# Side-chain recognition between a minibinder and ribosomal protein uL24

The target is the large ribosomal subunit protein uL24 of Methylorubrum extorquens.

Target sequence: MAAKIKKGDTVVVLTGRDAGRSGEVIQVMPKEDKAFVRGVNLVKKHQRQTQNQEGGIISKEAAIQLSNIAVADANGKPTRVGFRILDDGRKVRFAKTTGDQIDG

Starting binder sequence: DPFLHYAFRVRRGGNEYQLLIRAPRSLSEEERRQWVADRFRRLFRQVQEDEPGAEAELESVPPNASPALVAAIRAIIAQ

Predicted starting complex, target first:
């Protein structure tokens, strides 16, 4: 099964406190059906002080369900993803809303 | 453009695929039909490996394609 959301994608949050927010996918956890998205689902974490780092409370992304995000099309709107099989057999993703190819 | 462009849409459940096939413009109508048929079968098989039971339809053909050629291309799906 080809992946619809990959690391580096720009996605839009569909539901929850961050609904409407966009961000870049940092990491996908396919087995858990979750991902980390930059600037989305931020939580407070206590970070221990070290000689090279200032300690204290920091914000860090928590995992978000893949069902709660969608790839952003060229207009920044959420889109469903289709697959395009090129004449040479390569499989690439495309945005169903615009028809634009997502993978280079 | 040295190619004539054909597209097939293949669907199964929530997944949608486009099969893009380019046939050299220099081919005769009969050669073009066979070229498209061979490429379609190869690419469709690739999709069916991941999506058993996927269904295909003809999405687009080159401008000014004859009705007989279009019918022959559409019939490829039934095979």
């Amino acid at each position: 099964m080809a992946a619809k959301i990959k690391k580096g994608d720009t996605v839009v949050v569909l539901t929850g406190r961050d609904a409407g927010r966009s961000g870049e996918v940092i990491q996908v956890m396919p087995k858990e059906d979750k991902a980390f998205v930059r600037g989305v689902n931020l939580v407070k974490k206590h970070q221990r002080q070290t000689q090279n780092q200032e300690g204290g409370i920091i914000s860090k992304e928590a995992a978000i369900q893949l069902s709660n995000i969608a790839v952003a099309d060229a207009n920044g709107k959420p889109t469903r993803v289709g697959f395009r099989i090129l004449d040479d057999g390569r499989k690439v993703r495309f945005a169903k809303t615009t028809g634009d190819q997502i993978d280079g | 453009d040295p190619f004539l462009h054909y597209a097939f849409r293949v669907r199964r459940g929530g997944n949608e695929y486009q099969l893009l096939i380019r046939a050299p413009r220099s081919l005769s109508e009969e050669e073009r039909r066979q070229w498209v048929a061979d490429r379609f079968r190869r690419l469709f098989r690739q999709v069916q490996e991941d999506e058993p039971g996927a269904e295909a339809e003809l999405e687009s053909v080159p401008p000014n394609a004859s009705p007989a050629l279009v019918a022959a291309i559409r019939a490829i799906i039934a095979q």

All structures and outcomes described here are predictions from models, and none has been tested by experiment.

## Round 1: L19H and D50S

The L19H/D50S variant is predicted to bind the target worse than the starting design. Originally, L19 on the binder's second strand rests against target I85, while D50 on its first helix forms a salt bridge with target K91. The variant cannot be placed reliably on the target, so its contacts are unknown. Histidine plausibly suits the nonpolar isoleucine less well, and serine has no charge to offer the lysine. The starting design is retained.

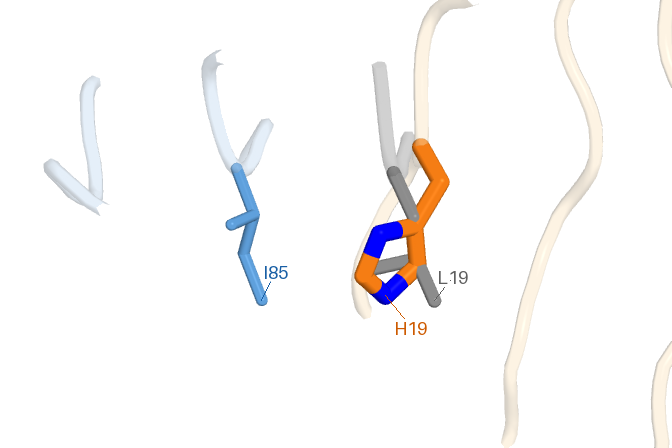
Binder substitution L19H beside target I85, with the old side chain in gray, the new one in orange and the target in blue. Here and below, any dashes link polar atoms that lie close in one sampled model; some don't hold up in repeat predictions, and the text doesn't count them.

## Round 2: Q18Y and Q46R

If Q18Y and Q46R are made, binding is expected to be compromised. Binder Q18 pairs its backbone with target F83 and I85, hydrogen-bonds to R84 and lies against R84 and F94. Binder Q46 hydrogen-bonds to the backbone of target G89. No dependable binding arrangement emerges for the variant. Larger side chains may disturb these polar contacts, but neither substitution can be blamed alone, and both are dropped.

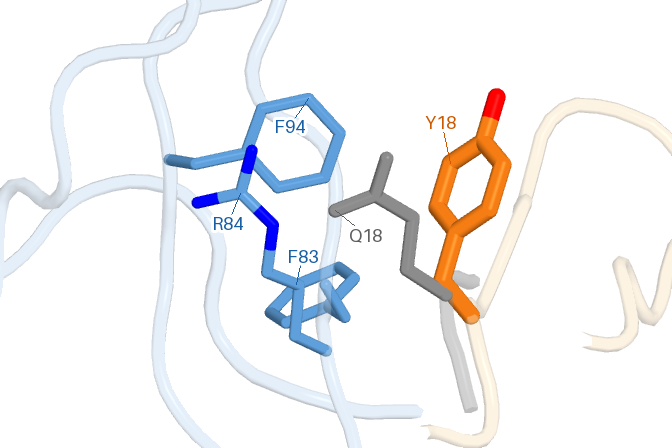
Binder substitution Q18Y with target F83, R84 and F94.

## Round 3: Y17L and L43F

For Y17L with L43F, predicted affinity declines from that of the starting design. Binder Y17 lies against target F83 and I85, and binder L43 reaches the same isoleucine from the helix. The variant's position on the target is uncertain. Both replacements are hydrophobic, which suggests that shape matters here as well as nonpolar character. Neither is kept.

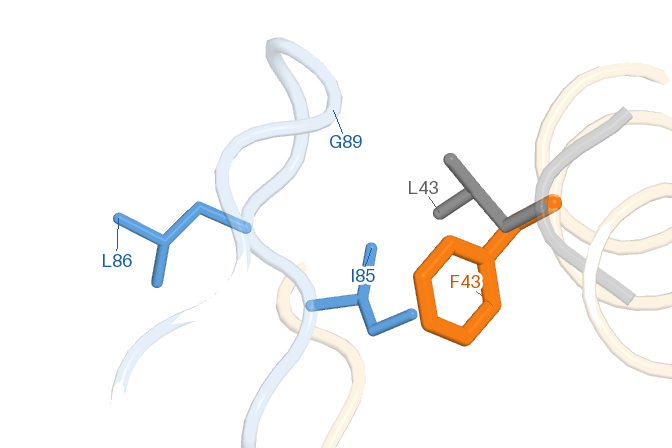
Binder substitution L43F, overlaid on the earlier design's pose, with target I85, L86 and G89.

## Round 4: L20E and R39K

The sequence containing L20E and R39K is predicted to bind more tightly than the starting design. Binder E20 preserves the leucine's backbone hydrogen bonds to target I85 and D87 and its contact with R84, while adding a salt bridge to R84 and a contact with L86. Binder R39 only grazes target D87, whereas K39 forms a salt bridge with it and hydrogen-bonds to its backbone. Binder R22 also settles against that aspartate.

Better charge pairing is a plausible explanation, although the share of each substitution is unknown. Both are carried forward in the best design so far.

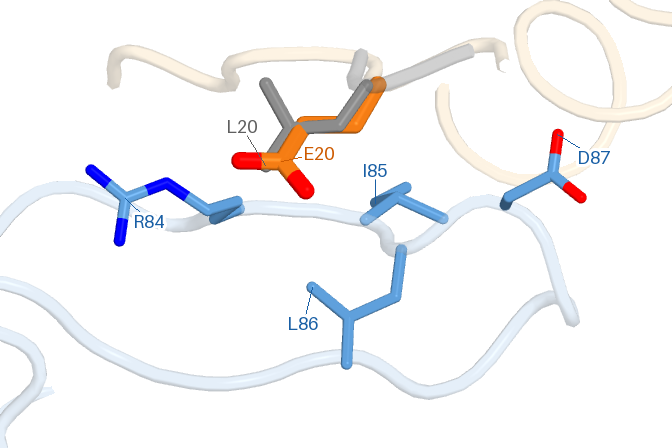
Binder substitution L20E with target R84, I85, L86 and D87.

## Round 5: N15V and D50N

The N15V/D50N variant is modelled to bind worse than the best design so far. Binder N15 hydrogen-bonds to target K4, and binder D50 pairs with target K91. Neither replacement keeps a persistent contact, although binder Y17 now leans on target K91. The decline probably reflects the loss of polar partners for these lysines, since a valine side chain cannot accept a hydrogen bond and asparagine is uncharged. The pair is discarded.

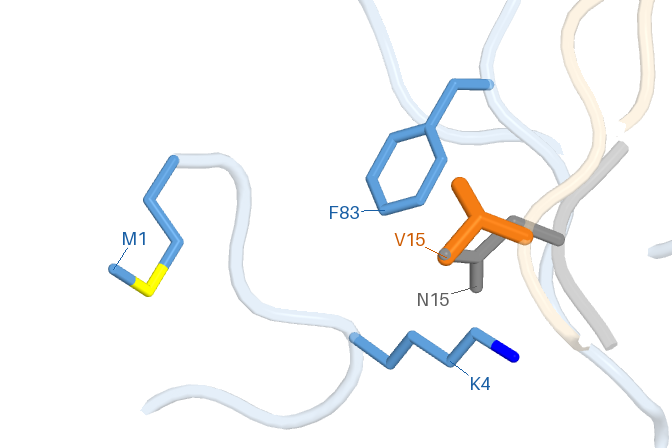
Binder substitution N15V with target M1, K4 and F83.

## Round 6: E20L and Q46K

If E20L and Q46K are introduced, binding is expected to weaken. Restoring leucine removes the charge with which binder E20 engages target R84. Lysine replaces a glutamine that touches target I85 and hydrogen-bonds to the G89 backbone. The variant has no well-defined placement. Because L20 is accommodated in the starting complex, Q46K may contribute, but it is not examined alone. The round 4 design stands.

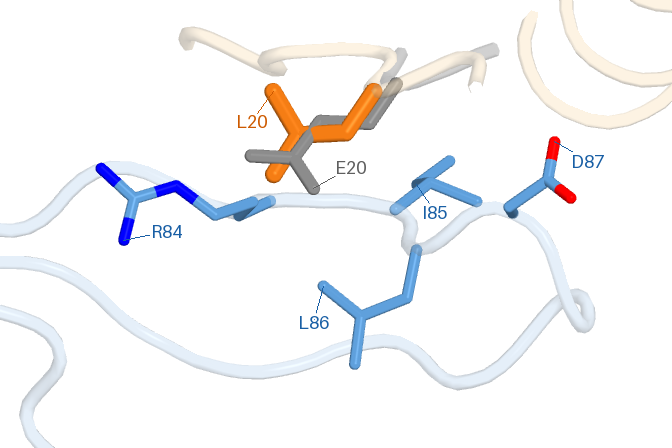
Binder substitution E20L with target R84, I85, L86 and D87.

## Round 7: Q18Y and I21L

For Q18Y with I21L, computed affinity falls far below that of the best design so far. Tyrosine removes the amide of binder Q18, a hydrogen-bond partner of target R84, while binder I21 has only a marginal contact with target D87. The variant gives no trustworthy complex, and the earlier contacts do not explain so large a loss. Both substitutions are set aside.

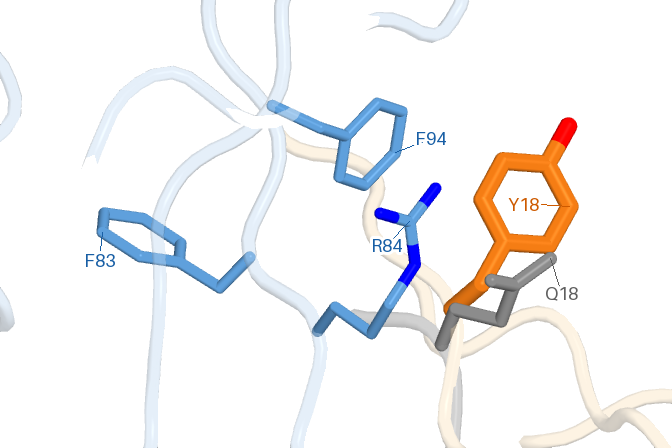
Binder substitution Q18Y, overlaid on the earlier design's pose, with target F83, R84 and F94.

## Round 8: L43H and R45Q

The sequence containing L43H and R45Q is predicted to bind much more loosely. Binder L43 lightly brushes target I85, L86 and G89, and binder R45 makes no lasting contact. Where the variant sits is unresolved. A polar histidine may fit poorly beside this largely nonpolar patch, or either change may disturb the binder's own helix. Neither is carried forward.

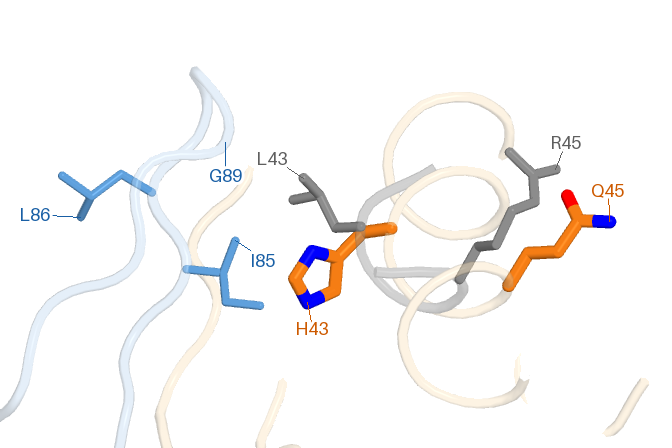
Binder substitutions L43H and R45Q, overlaid on the earlier design's pose, with target I85, L86 and G89.

## Round 9: L19A and K39F

The L19A/K39F variant is predicted to bind far worse than the best design so far. Its contacts cannot be assigned with confidence, but chemistry suggests a cost at each position. Alanine offers target I85 much less surface than binder L19 does, and phenylalanine can reproduce neither the salt bridge nor the hydrogen bond between binder K39 and target D87. The round 4 design is again retained.

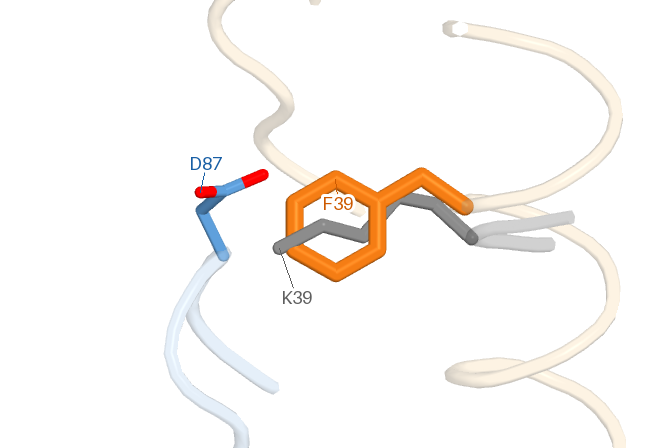
Binder substitution K39F, overlaid on the earlier design's pose, with target D87.

## Round 10: Q18Y and Q46R

If Q18Y and Q46R are made in the design carrying E20 and K39, binding is expected to be severely compromised. The binder's glutamines hydrogen-bond to target R84 and the G89 backbone, and Q46 also touches target I85. As in round 2, replacing both leaves no convincing arrangement on the target. The salt bridges acquired since then apparently cannot compensate, and the pair is dropped.

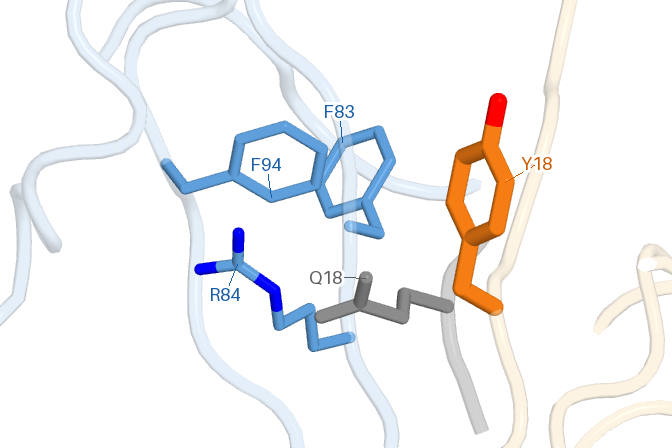
Binder substitution Q18Y beside target F83, R84 and F94.

## Round 11: E20V and A56S

For E20V with A56S, predicted affinity improves greatly over the best design so far. Binder V20 keeps the backbone hydrogen bonds to target I85 and D87 and still lies against R84, but gives up the salt bridge and the L86 contact. Binder position 56, on the third strand, has no stable target contact before or after. Elsewhere, binder N15 and D50 come to touch target F83 and A2, respectively, while binder G14 loses a backbone hydrogen bond to target K4 and binder V47 loses contact with target I85.

These exchanges do not readily explain so large a gain. One inference is that valine, whose β-branched side chain favors extended conformations, steadies the strand that pairs with the target, though A56S may also contribute. The salt bridge to target R84 appears dispensable. Both substitutions are carried forward.

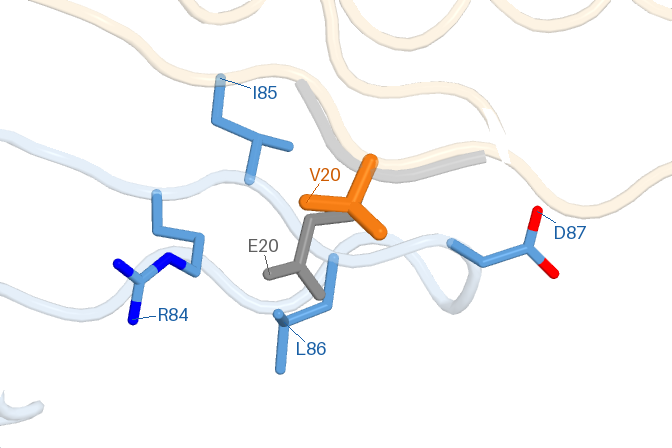
Binder substitution E20V with target R84, I85, L86 and D87.

## Round 12: Q18Y and L19F

The sequence containing Q18Y and L19F is modelled to bind more loosely than the round 11 design. Binder Y18 retains the backbone pairing and the contacts with target R84 and F94, but lacks the hydrogen bond to R84. Binder F19 meets target I85 as leucine does. Around them, binder Y17 and V47 gain contact with target I85, while binder V20, Q46 and D50 lose their packing against target R84, I85 and A2, respectively. The added rings may force a less favorable fit, and neither is kept.

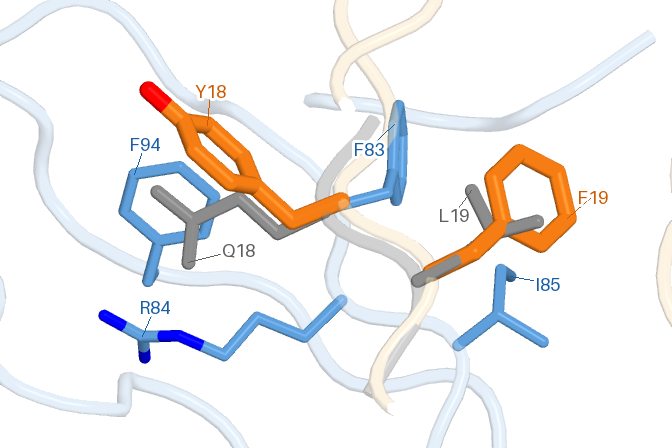
Binder substitutions Q18Y and L19F with target F83, R84, I85 and F94.

## Round 13: Q18W and R22D

The Q18W/R22D variant is predicted to bind about as well as the best design so far. Binder W18 maintains the backbone pairing and lies against target R84 and F94, without the hydrogen bond to R84. Binder D22 keeps a backbone hydrogen bond to target D87 but replaces a salt bridge with closely spaced like charges. Binder V20 shifts its contact from target R84 to L86.

The broad indole ring may offset the polar losses, or those interactions may contribute little. Bulk at binder position 18 is therefore not always harmful. With no gain, the round 11 design stays.

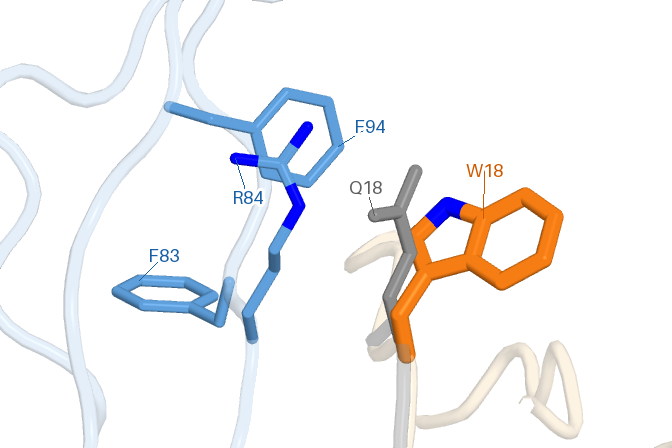
Binder substitution Q18W with target F83, R84 and F94.

## Round 14: N15D and Y17M

If N15D and Y17M are made, binding is expected to suffer greatly. Binder D15 forms a salt bridge with target K4 in place of a hydrogen bond, but no longer touches F83. Binder M17 lies against target I85, whereas the tyrosine rests on F83. Binder Q46 and D50 also lose contact with target I85 and A2, respectively. Uncovering target F83 plausibly costs more than the new charge pair returns. Both substitutions are discarded.

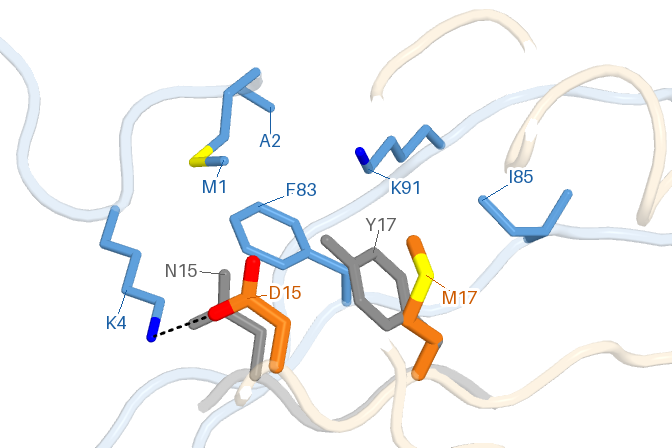
Binder substitutions Y17M and N15D with target M1, A2, K4, F83, I85 and K91.

## Round 15: Q18L and V20A

For Q18L with V20A, computed affinity declines from the best design so far. The backbone hydrogen bonds survive at both positions. However, binder L18 loses the hydrogen bond to target R84 and the contact with F94, and binder A20 no longer reaches R84. Alanine also favors strands less than valine does. Side chains thus seem to matter even where backbone pairing is intact, and the pair is not adopted.

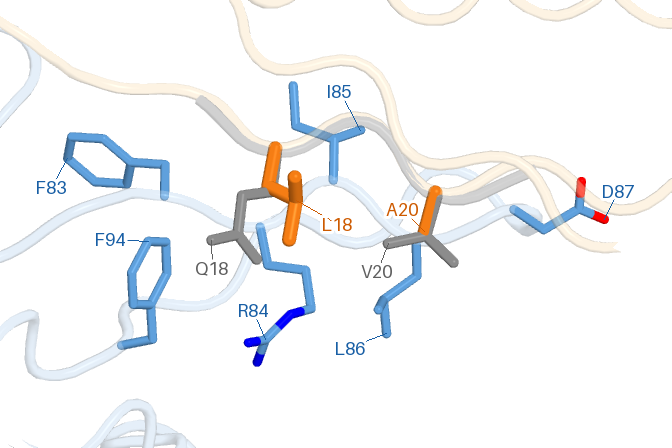
Binder substitutions Q18L and V20A with target F83, R84, I85, L86, D87 and F94.

## Round 16: N15T and D38N

The sequence containing N15T and D38N is predicted to bind more tightly than the best design so far. Binder T15 preserves the hydrogen bond to target K4 and the contact with F83, and additionally nestles against K4. Threonine combines a hydroxyl with a β-branched shape, so it may support the strand while keeping the polar contact that valine lacks in round 5. Binder position 38, in the first helix, has no persistent target contact in either form, though an indirect effect remains possible. Both substitutions are kept.

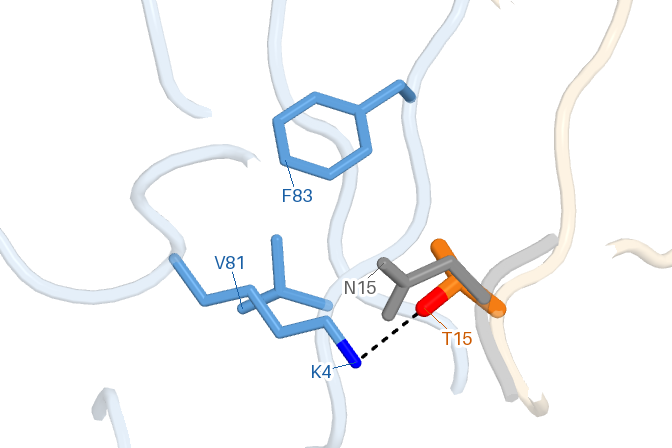
Binder substitution N15T with target K4, V81 and F83.

## The final design and what the target favors

The best design overall carries N15T, L20V, D38N, R39K and A56S. It is predicted to bind far better than the starting design, and its interface is modelled with confidence.

Final binder sequence: DPFLHYAFRVRRGGTEYQLVIRAPRSLSEEERRQWVANKFRRLFRQVQEDEPGAESELESVPPNASPALVAAIRAIIAQ

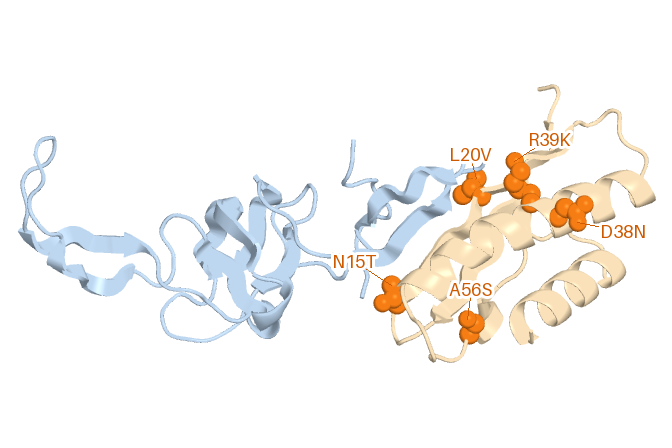
The whole final complex, with the target in pale blue, the binder in pale orange and the side chains that differ from the start as orange spheres.

The predictions favor a binder strand whose backbone, at positions 16, 18 and 20, pairs with target F83, I85 and D87. Along it, they favor β-branched residues at 15 and 20: threonine to hydrogen-bond with target K4, and valine to lie against target R84. Binder Y17 covers target F83, binder L19 and L43 supply aliphatic surface for target I85, and binder Q18 engages target R84 and F94. Polar partners surround this center, with binder E16 and D50 pairing with target K96 and K91, binder K39 and R22 with target D87, and binder Q46 with the target G89 backbone. Of these, R22 appears replaceable, at least alongside W18.

Because every substitution is made in a pair, the cautions for single positions are inferences. The predictions disfavor uncovering target F83, placing polar, smaller or bulkier residues at binder position 19, putting histidine or phenylalanine at 43, introducing a positive charge at 46, and removing the charges at 39 and 50. Tyrosine at 18 accompanies a decline in every combination tried. Extra salt bridges do not reliably raise predicted affinity, and the favored designs combine strand-forming residues with well-fitted nonpolar contacts on target F83 and I85.